User: The target is the phosphohistidine phosphatase SixA from Aliiglaciecola: MYIYIMRHGEAVPDMLNDRQRPLTSVGVSEAKSASTWLSQQTRALKTQISHAFVSPYTRAQQTFAQLSKGLDLAETLTLDDIRPTGDCFTMHHFIDVFCAERENVSSLLMVSHMPFVSYLVDELCGQPLSIIFATGSIICIDYDVSQSKGKLIERYDPRS

The starting design is an 81-residue minibinder: MSKKIIKKLRKILERSFEKITDIYERLMRKIDSLSKKSGSKKKKKILKKLKRFIEAIFEFVAFPFMIIIRALRKLLRKLKR

Structure prediction before any mutation:
């Protein structure tokens, strides 16, 4: 199966309530471009994003709202564990249990934050890749649930 | 007490690192905009060198954050069990 790990789009800076910082117009544009890339990439891999995990933070939810327009999701979860201070080891275990309990997980989308997304990629791939995500960027991992390990196969960077 | 202090330090470092990445991206976006507006190959070449210099500074700053935060995350996992 494939796991797509995305950092939310650009958000307005310096708000009193960090959790509620919304996307900028650039951030919305980044999410729309990412949606186009996901459509092309999932078609090329002959997969469908069937499930999504999204951070409760406004900027992640708004990023996902742009993406979900082009997705046919069986289930979407808003997960506190992928907020900026989430635990990557716990999330790795949760992914394995989630996939084991379901018969229809073809590909998973996760919308989260730096630095969490960087450590999650390292955790899933079992090595310190130390990738720094730009806003709106995506890492695609070819994930083997039986081995509990993945391989980075594709990277999308909106600035490249 | 030690655990509570370690959690606070991790949160501060993670928020600071996120802000540093945001500043870096805005700066790189401004440089890209200036490069697109320029019709001069010489000016575009100078801006490309500037981007590489700023990337090097960013990587130098980012590396300690990545190492320290990873260490704090491992420590907190051990203290949890």
């Amino acid at each position: 199966m494939y796991i797509y790990i995305m950092r939310h789009g650009e958000a307005v800076p310096d708000m009193l309530n960090d959790r509620q910082r919304p996307l900028t117009s650039v951030g919305v544009s980044e999410a729309k471009s990412a949606s186009t890339w996901l459509s092309q990439q999932t078609r090329a891999l002959k997969t469908q994003i069937s499930h999504a995990f999204v951070s409760p933070y406004t900027r992640a939810q708004q990023t996902f709202a742009q993406l979900s327009k082009g997705l046919d999701l069986a289930e979407t979860l808003t997960l506190d564990d992928i907020r900026p201070t989430g635990d990557c080891f716990t999330m790795h275990h949760f992914i394995d249990v989630f996939c084991a309990e379901r018969e229809n997980v073809s590909s998973l989308l996760m919308v989260s934050h730096m630095p969490f997304v960087s450590y999650l990629v390292d955790e899933l791939c079992g090595q310190p890749l130390s990738i720094i995500f730009a806003t709106g960027s995506i890492i695609c991992i070819d994930y083997d649930v039986s081995q509990s390990k993945g391989k980075l196969i594709e990277r999308y960077d909106p600035r490249s | 007490m030690s655990k509570k202090i370690i959690k606070k330090l991790r949160k501060i470092l993670e928020r600071s690192f996120e802000k540093i990445t945001d500043i870096y991206e805005r700066l790189m976006r401004k440089i890209d905009s200036l490069s697109k507006k320029s019709g001069s190959k010489k000016k575009k070449k100078i801006l490309k060198k500037l981007k590489r210099f700023i990337e090097a500074i960013f990587e130098f700053v980012a590396f300690p954050f990545m190492i320290i935060i990873r260490a704090l995350r491992k420590l907190l996992r051990k203290l949890k069990r």

How does it sit on the target?

Advisor: It binds through two helices in the model. On the first, F17 rests against the target's M114, P115 and I132, while E18, D22 and E25 pair with the target's arginines R59 and R7. On the second, F58 meets the target's I132, and M66, I69 and R70 gather around its Y119. All structures and binding outcomes here are computational estimates, and none has been measured.

User: What happens with F17S and E25H together? F17 covers that hydrophobic patch, and E25 has a salt bridge to the target's R7 and hydrogen bonds to its T135.

Advisor: Predicted affinity is much lower, so the starting design stays. The model cannot place this binder reliably, leaving no new contacts to read. Losing either the aromatic ring or the negative charge could be responsible.

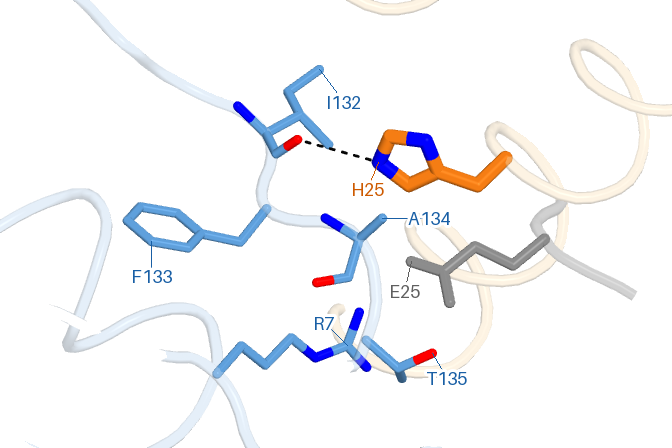
E25H near the target's R7, I132, A134 and T135, with the old side chain gray, the new one orange and target residues blue. Throughout, dashed lines are the polar contacts of just the one model drawn; the description keeps to bonds found in a majority of the models.

User: And E25D alone, at that same contact with the target's R7 and T135?

Advisor: Predicted affinity is higher, and this becomes the best design so far. D25 keeps the R7 bridge and the bond to T135's backbone, and adds a bridge to the target's R159. The binder's D22 also picks up the target's R21. A shorter acid probably fits better among these arginines.

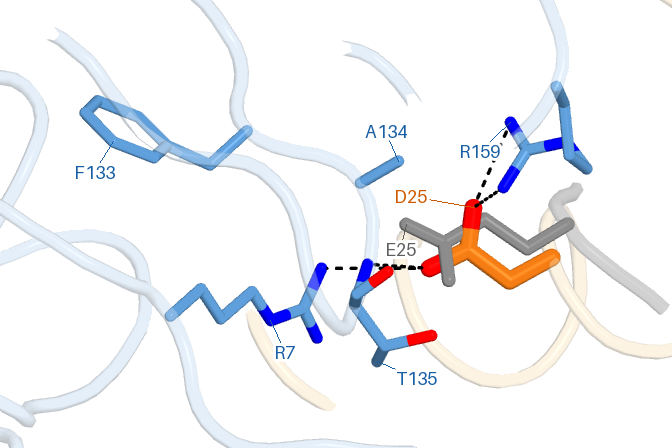
E25D beside the target's R7, A134, T135 and R159.

User: Building on that, what about R26Y with F58M? R26 pairs with the target's E10, lies against P13 and bonds to A11's backbone, while F58 touches the target's I132.

Advisor: Predicted affinity is about the same, and neither swap is kept. Y26 has no lasting hold on the target, while M58 still meets I132. The arginine's contacts seem dispensable, and methionine may be hydrophobic enough to stand in for the ring.

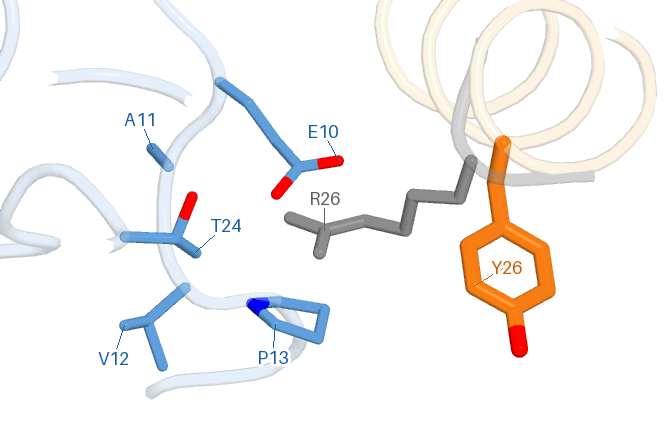
R26Y near the target's E10, A11, V12 and P13.

User: How do E14V and T21N fare? E14 leans on the target's P115, and T21 hydrogen-bonds to its R7.

Advisor: They give a much higher predicted affinity and join E25D in the best design so far. V14 settles against the target's P84 and T85, while N21 only grazes R7 and M114. The binder's R10 and F63 gain contacts with the target's T85 and I132 respectively, though D25 loses its touch on A134 and its bond to T135. A small hydrophobic group plausibly suits the proline and threonine surface better than a charge, but either swap could contribute.

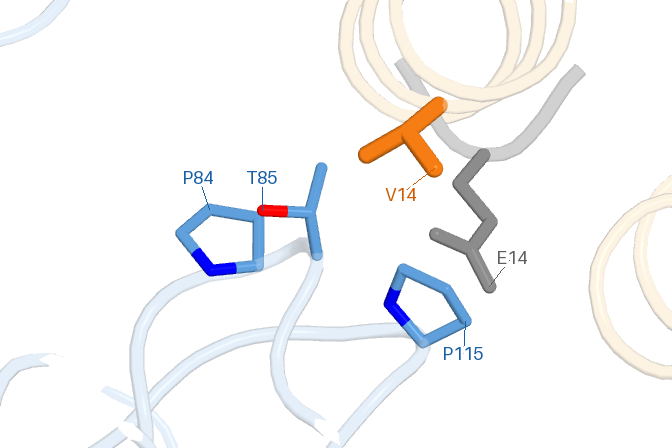
E14V beside the target's P84, T85 and P115.

User: What about R26K with E59Q? R26 lies along the target's E10 and P13, and the binder's E59 just brushes I132.

Advisor: There is no real change in predicted affinity, so both are left behind. K26 makes no consistent contact, and Q59 stays at the fringe of I132. As with tyrosine, position 26 appears able to let go at little cost.

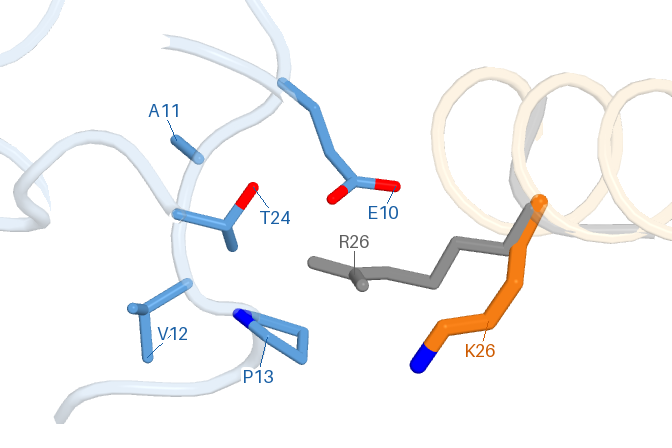
R26K near the target's E10, A11 and P13.

User: And E18Q with D22E? The binder's E18 bridges to the target's R59 and touches P84, but also sits near the target's D18. D22 pairs with the target's R7 and R21.

Advisor: Predicted affinity comes out higher, and both carry forward into the best design so far. Q18 gives up the R59 bridge, stays against P84 and hydrogen-bonds to the backbone of M114. E22 keeps only the R21 bridge. A neutral amide may relieve repulsion from the target's D18 while still offering a hydrogen bond, although its effect cannot be separated from that of D22E.

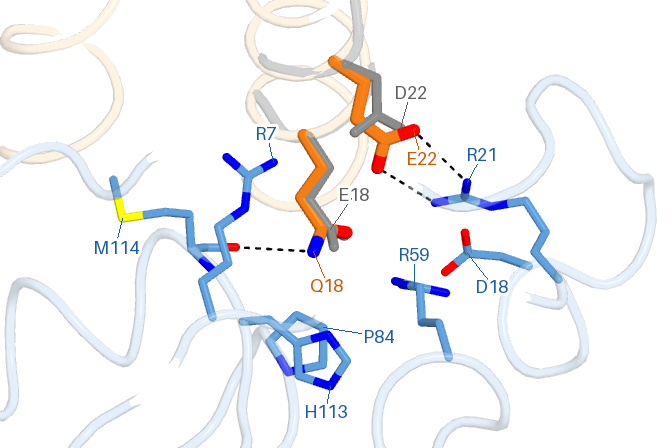
E18Q and D22E among the target's R7, D18, R21, R59, P84 and M114.

User: What does M28Q do? M28 has only a glancing contact with the target's R159.

Advisor: It leaves predicted affinity essentially unchanged and is not kept. Q28 is just as marginal, so polarity probably matters little here.

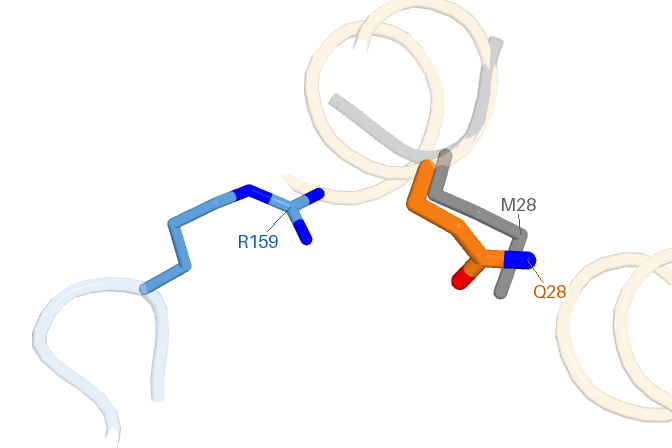
M28Q near the target's R159.

User: And V61I, where the valine has no regular contact with the target?

Advisor: Predicted affinity holds level, and V61 stays. Isoleucine makes no lasting contact either, so its extra carbon apparently adds nothing to the interface.

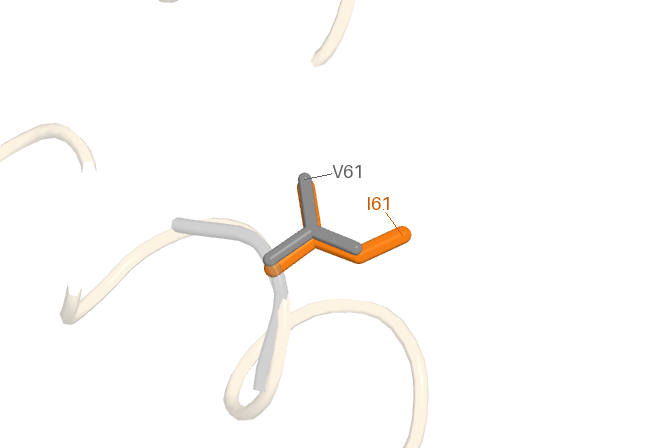
V61I, with no target residue close enough to be drawn.

User: The binder's D32 skims the target's R159. What comes of D32N?

Advisor: The predicted affinity is much the same, and the swap is dropped. N32 skims R159 too, which suggests the acid's charge contributes little from this distance.

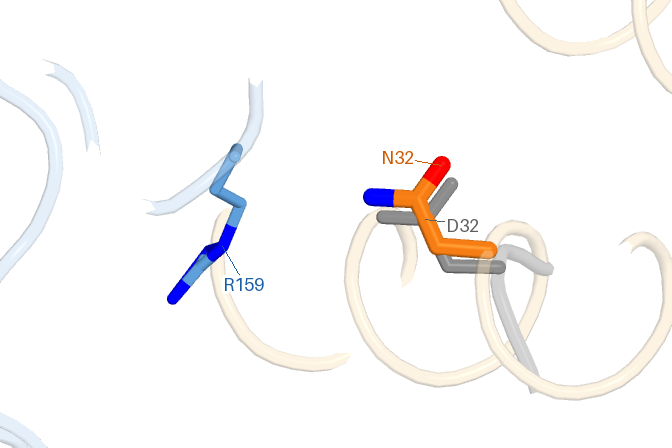
D32N near the target's R159.

User: What about I5E and S33D? Neither original residue engages the target consistently.

Advisor: Together they make no appreciable difference to predicted affinity and are set aside. Neither new acid finds a target partner, so these first-helix positions likely lie outside the working interface.

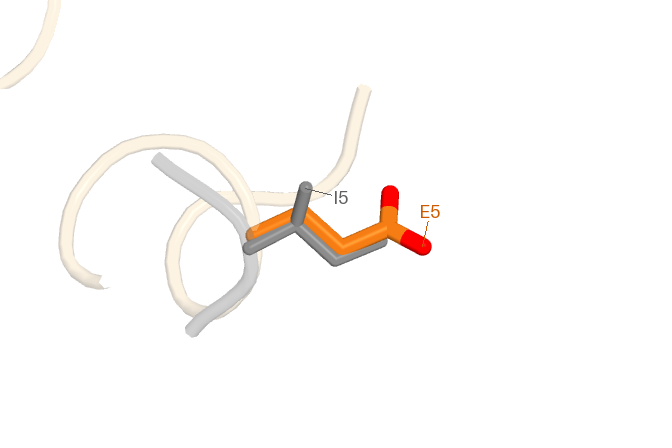
I5E, with no target residue near enough to show.

User: How about F58Y with R77N? F58 rests on the target's I132, and R77 forms a salt bridge with its D87.

Advisor: Predicted affinity stays roughly where it is, so neither is adopted. Y58 still covers I132, while N77 only brushes D87 and F89. The target's P115 gains the binder's V14 and I69 as neighbors, but M66 leaves M114 and P115, and F63 leaves I132. These changes may offset one another, and the D87 bridge does not look essential.

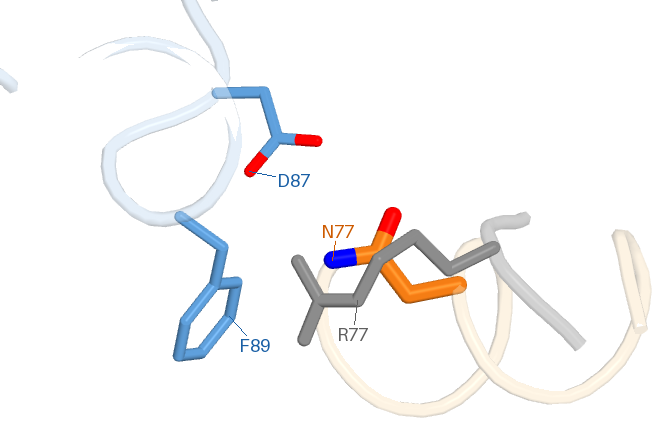
R77N beside the target's D87 and F89.

User: And D25F with F63S? D25 pairs with the target's R7, and F63 sits against its I132.

Advisor: This design has a far lower predicted affinity and is discarded. No dependable bound arrangement emerges. Like F17S with E25H, it removes both the acid at 25 and a phenylalanine at the interface, so the loss could stem from the charge, the hydrophobic cover or both.

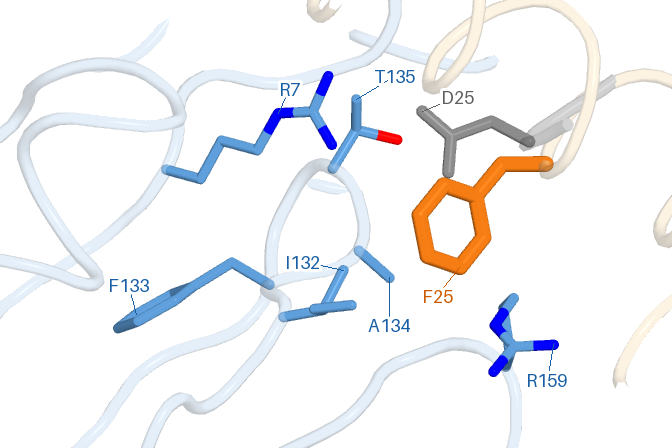
D25F among the target's R7, I132, A134, T135 and R159.

User: Back at D32, on the edge of the target's R159, what does D32Q do?

Advisor: Predicted affinity shows no clear shift, and D32 remains. The longer Q32 lies against R159 and hydrogen-bonds to its backbone, and the binder's M28 touches R159 too. These added contacts bring no predicted gain, perhaps because a residue so near the target's chain end is a loose anchor.

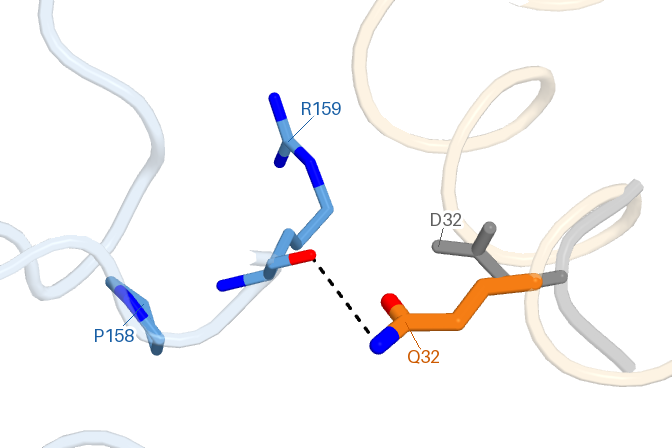
D32Q beside the target's P158 and R159.

User: What about R29H? R29 bridges to the target's E10 and E30, touches V26 and bonds to T135, with the like-charged R159 nearby.

Advisor: It is about even in predicted affinity, so R29 is retained. H29 hydrogen-bonds to both glutamates and lies against E10, V26 and R159. The binder's D25 gains a contact with T135, while R26 loses its bond to A11. Weaker attraction to the acids may be balanced by less repulsion from R159.

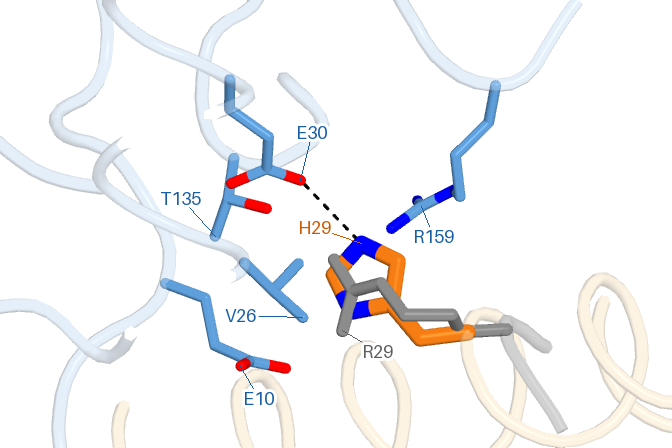
R29H among the target's E10, V26, E30, T135 and R159.

User: And V14Q? V14 nestles against the target's P84 and T85.

Advisor: Predicted affinity is much lower, so valine stays. Q14 bonds to the backbones of P84 and G86 and reaches T85, P115 and Y119, but the binder shifts position. Its R10 and R15 gain contacts, while Q18 loses its bond to the target's M114, R26 its bond to A11, and R29 its contact with V26. A long polar side chain here seems to disturb the fit elsewhere. That is consistent with the earlier gain when valine replaces glutamate, and this time only position 14 changes.

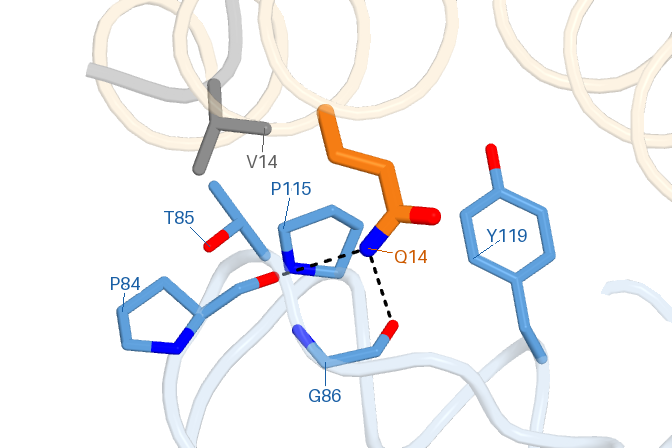
V14Q beside the target's P84, T85, G86, P115 and Y119.

User: What do R15K and R73K do? R15 pairs with the target's D18 close to its R21, and R73 lies against its D87.

Advisor: Predicted affinity hardly moves, and neither is kept. K15 lets go of the target, K73 still meets D87, and the binder's R70 gains a bridge to the target's E123. Losing the D18 bridge may be offset by that new pair or by less repulsion from R21.

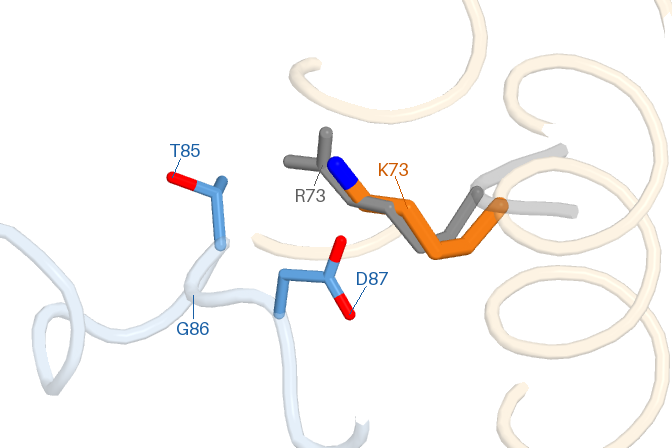
R73K near the target's T85, G86 and D87.

User: Which design is best overall?

Advisor: The one carrying E14V, E18Q, T21N, D22E and E25D. Its modelled interface is confident, and its predicted affinity is much higher than the starting design's.

Its sequence is: MSKKIIKKLRKILVRSFQKINEIYDRLMRKIDSLSKKSGSKKKKKILKKLKRFIEAIFEFVAFPFMIIIRALRKLLRKLKR

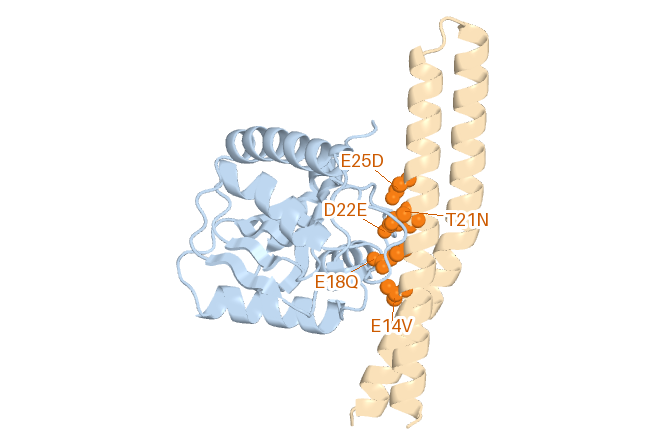
The whole final complex, with the target pale blue, the binder pale orange and side chains that differ from the start as orange spheres.

User: So what does this target want from a binder?

Advisor: The predictions favor a compact hydrophobic residue at binder position 14, against the target's P84 and T85, and an acid at 25 facing R7, with aspartate preferred to glutamate. These have the clearest support. They also favor a neutral amide at 18, near the target's D18 and M114, with glutamate at 22 facing R21, though those are tested only as a pair. N21 arrives alongside V14, so its own value is unknown.

The modelled hydrophobic contacts come from F17 on the target's M114 and P115, F58 and F63 on I132, and M66 and I69 around Y119, where R70 adds a bridge to D122. Positions 66, 69 and 70 are never varied, and 58 accepts methionine or tyrosine. Positions 26, 28, 29 and 32 tolerate the swaps tried, even when contacts come or go.

The predictions argue against a long polar side chain at 14, and against replacing the acid at 25 with a ring while cutting F17 or F63 down to serine.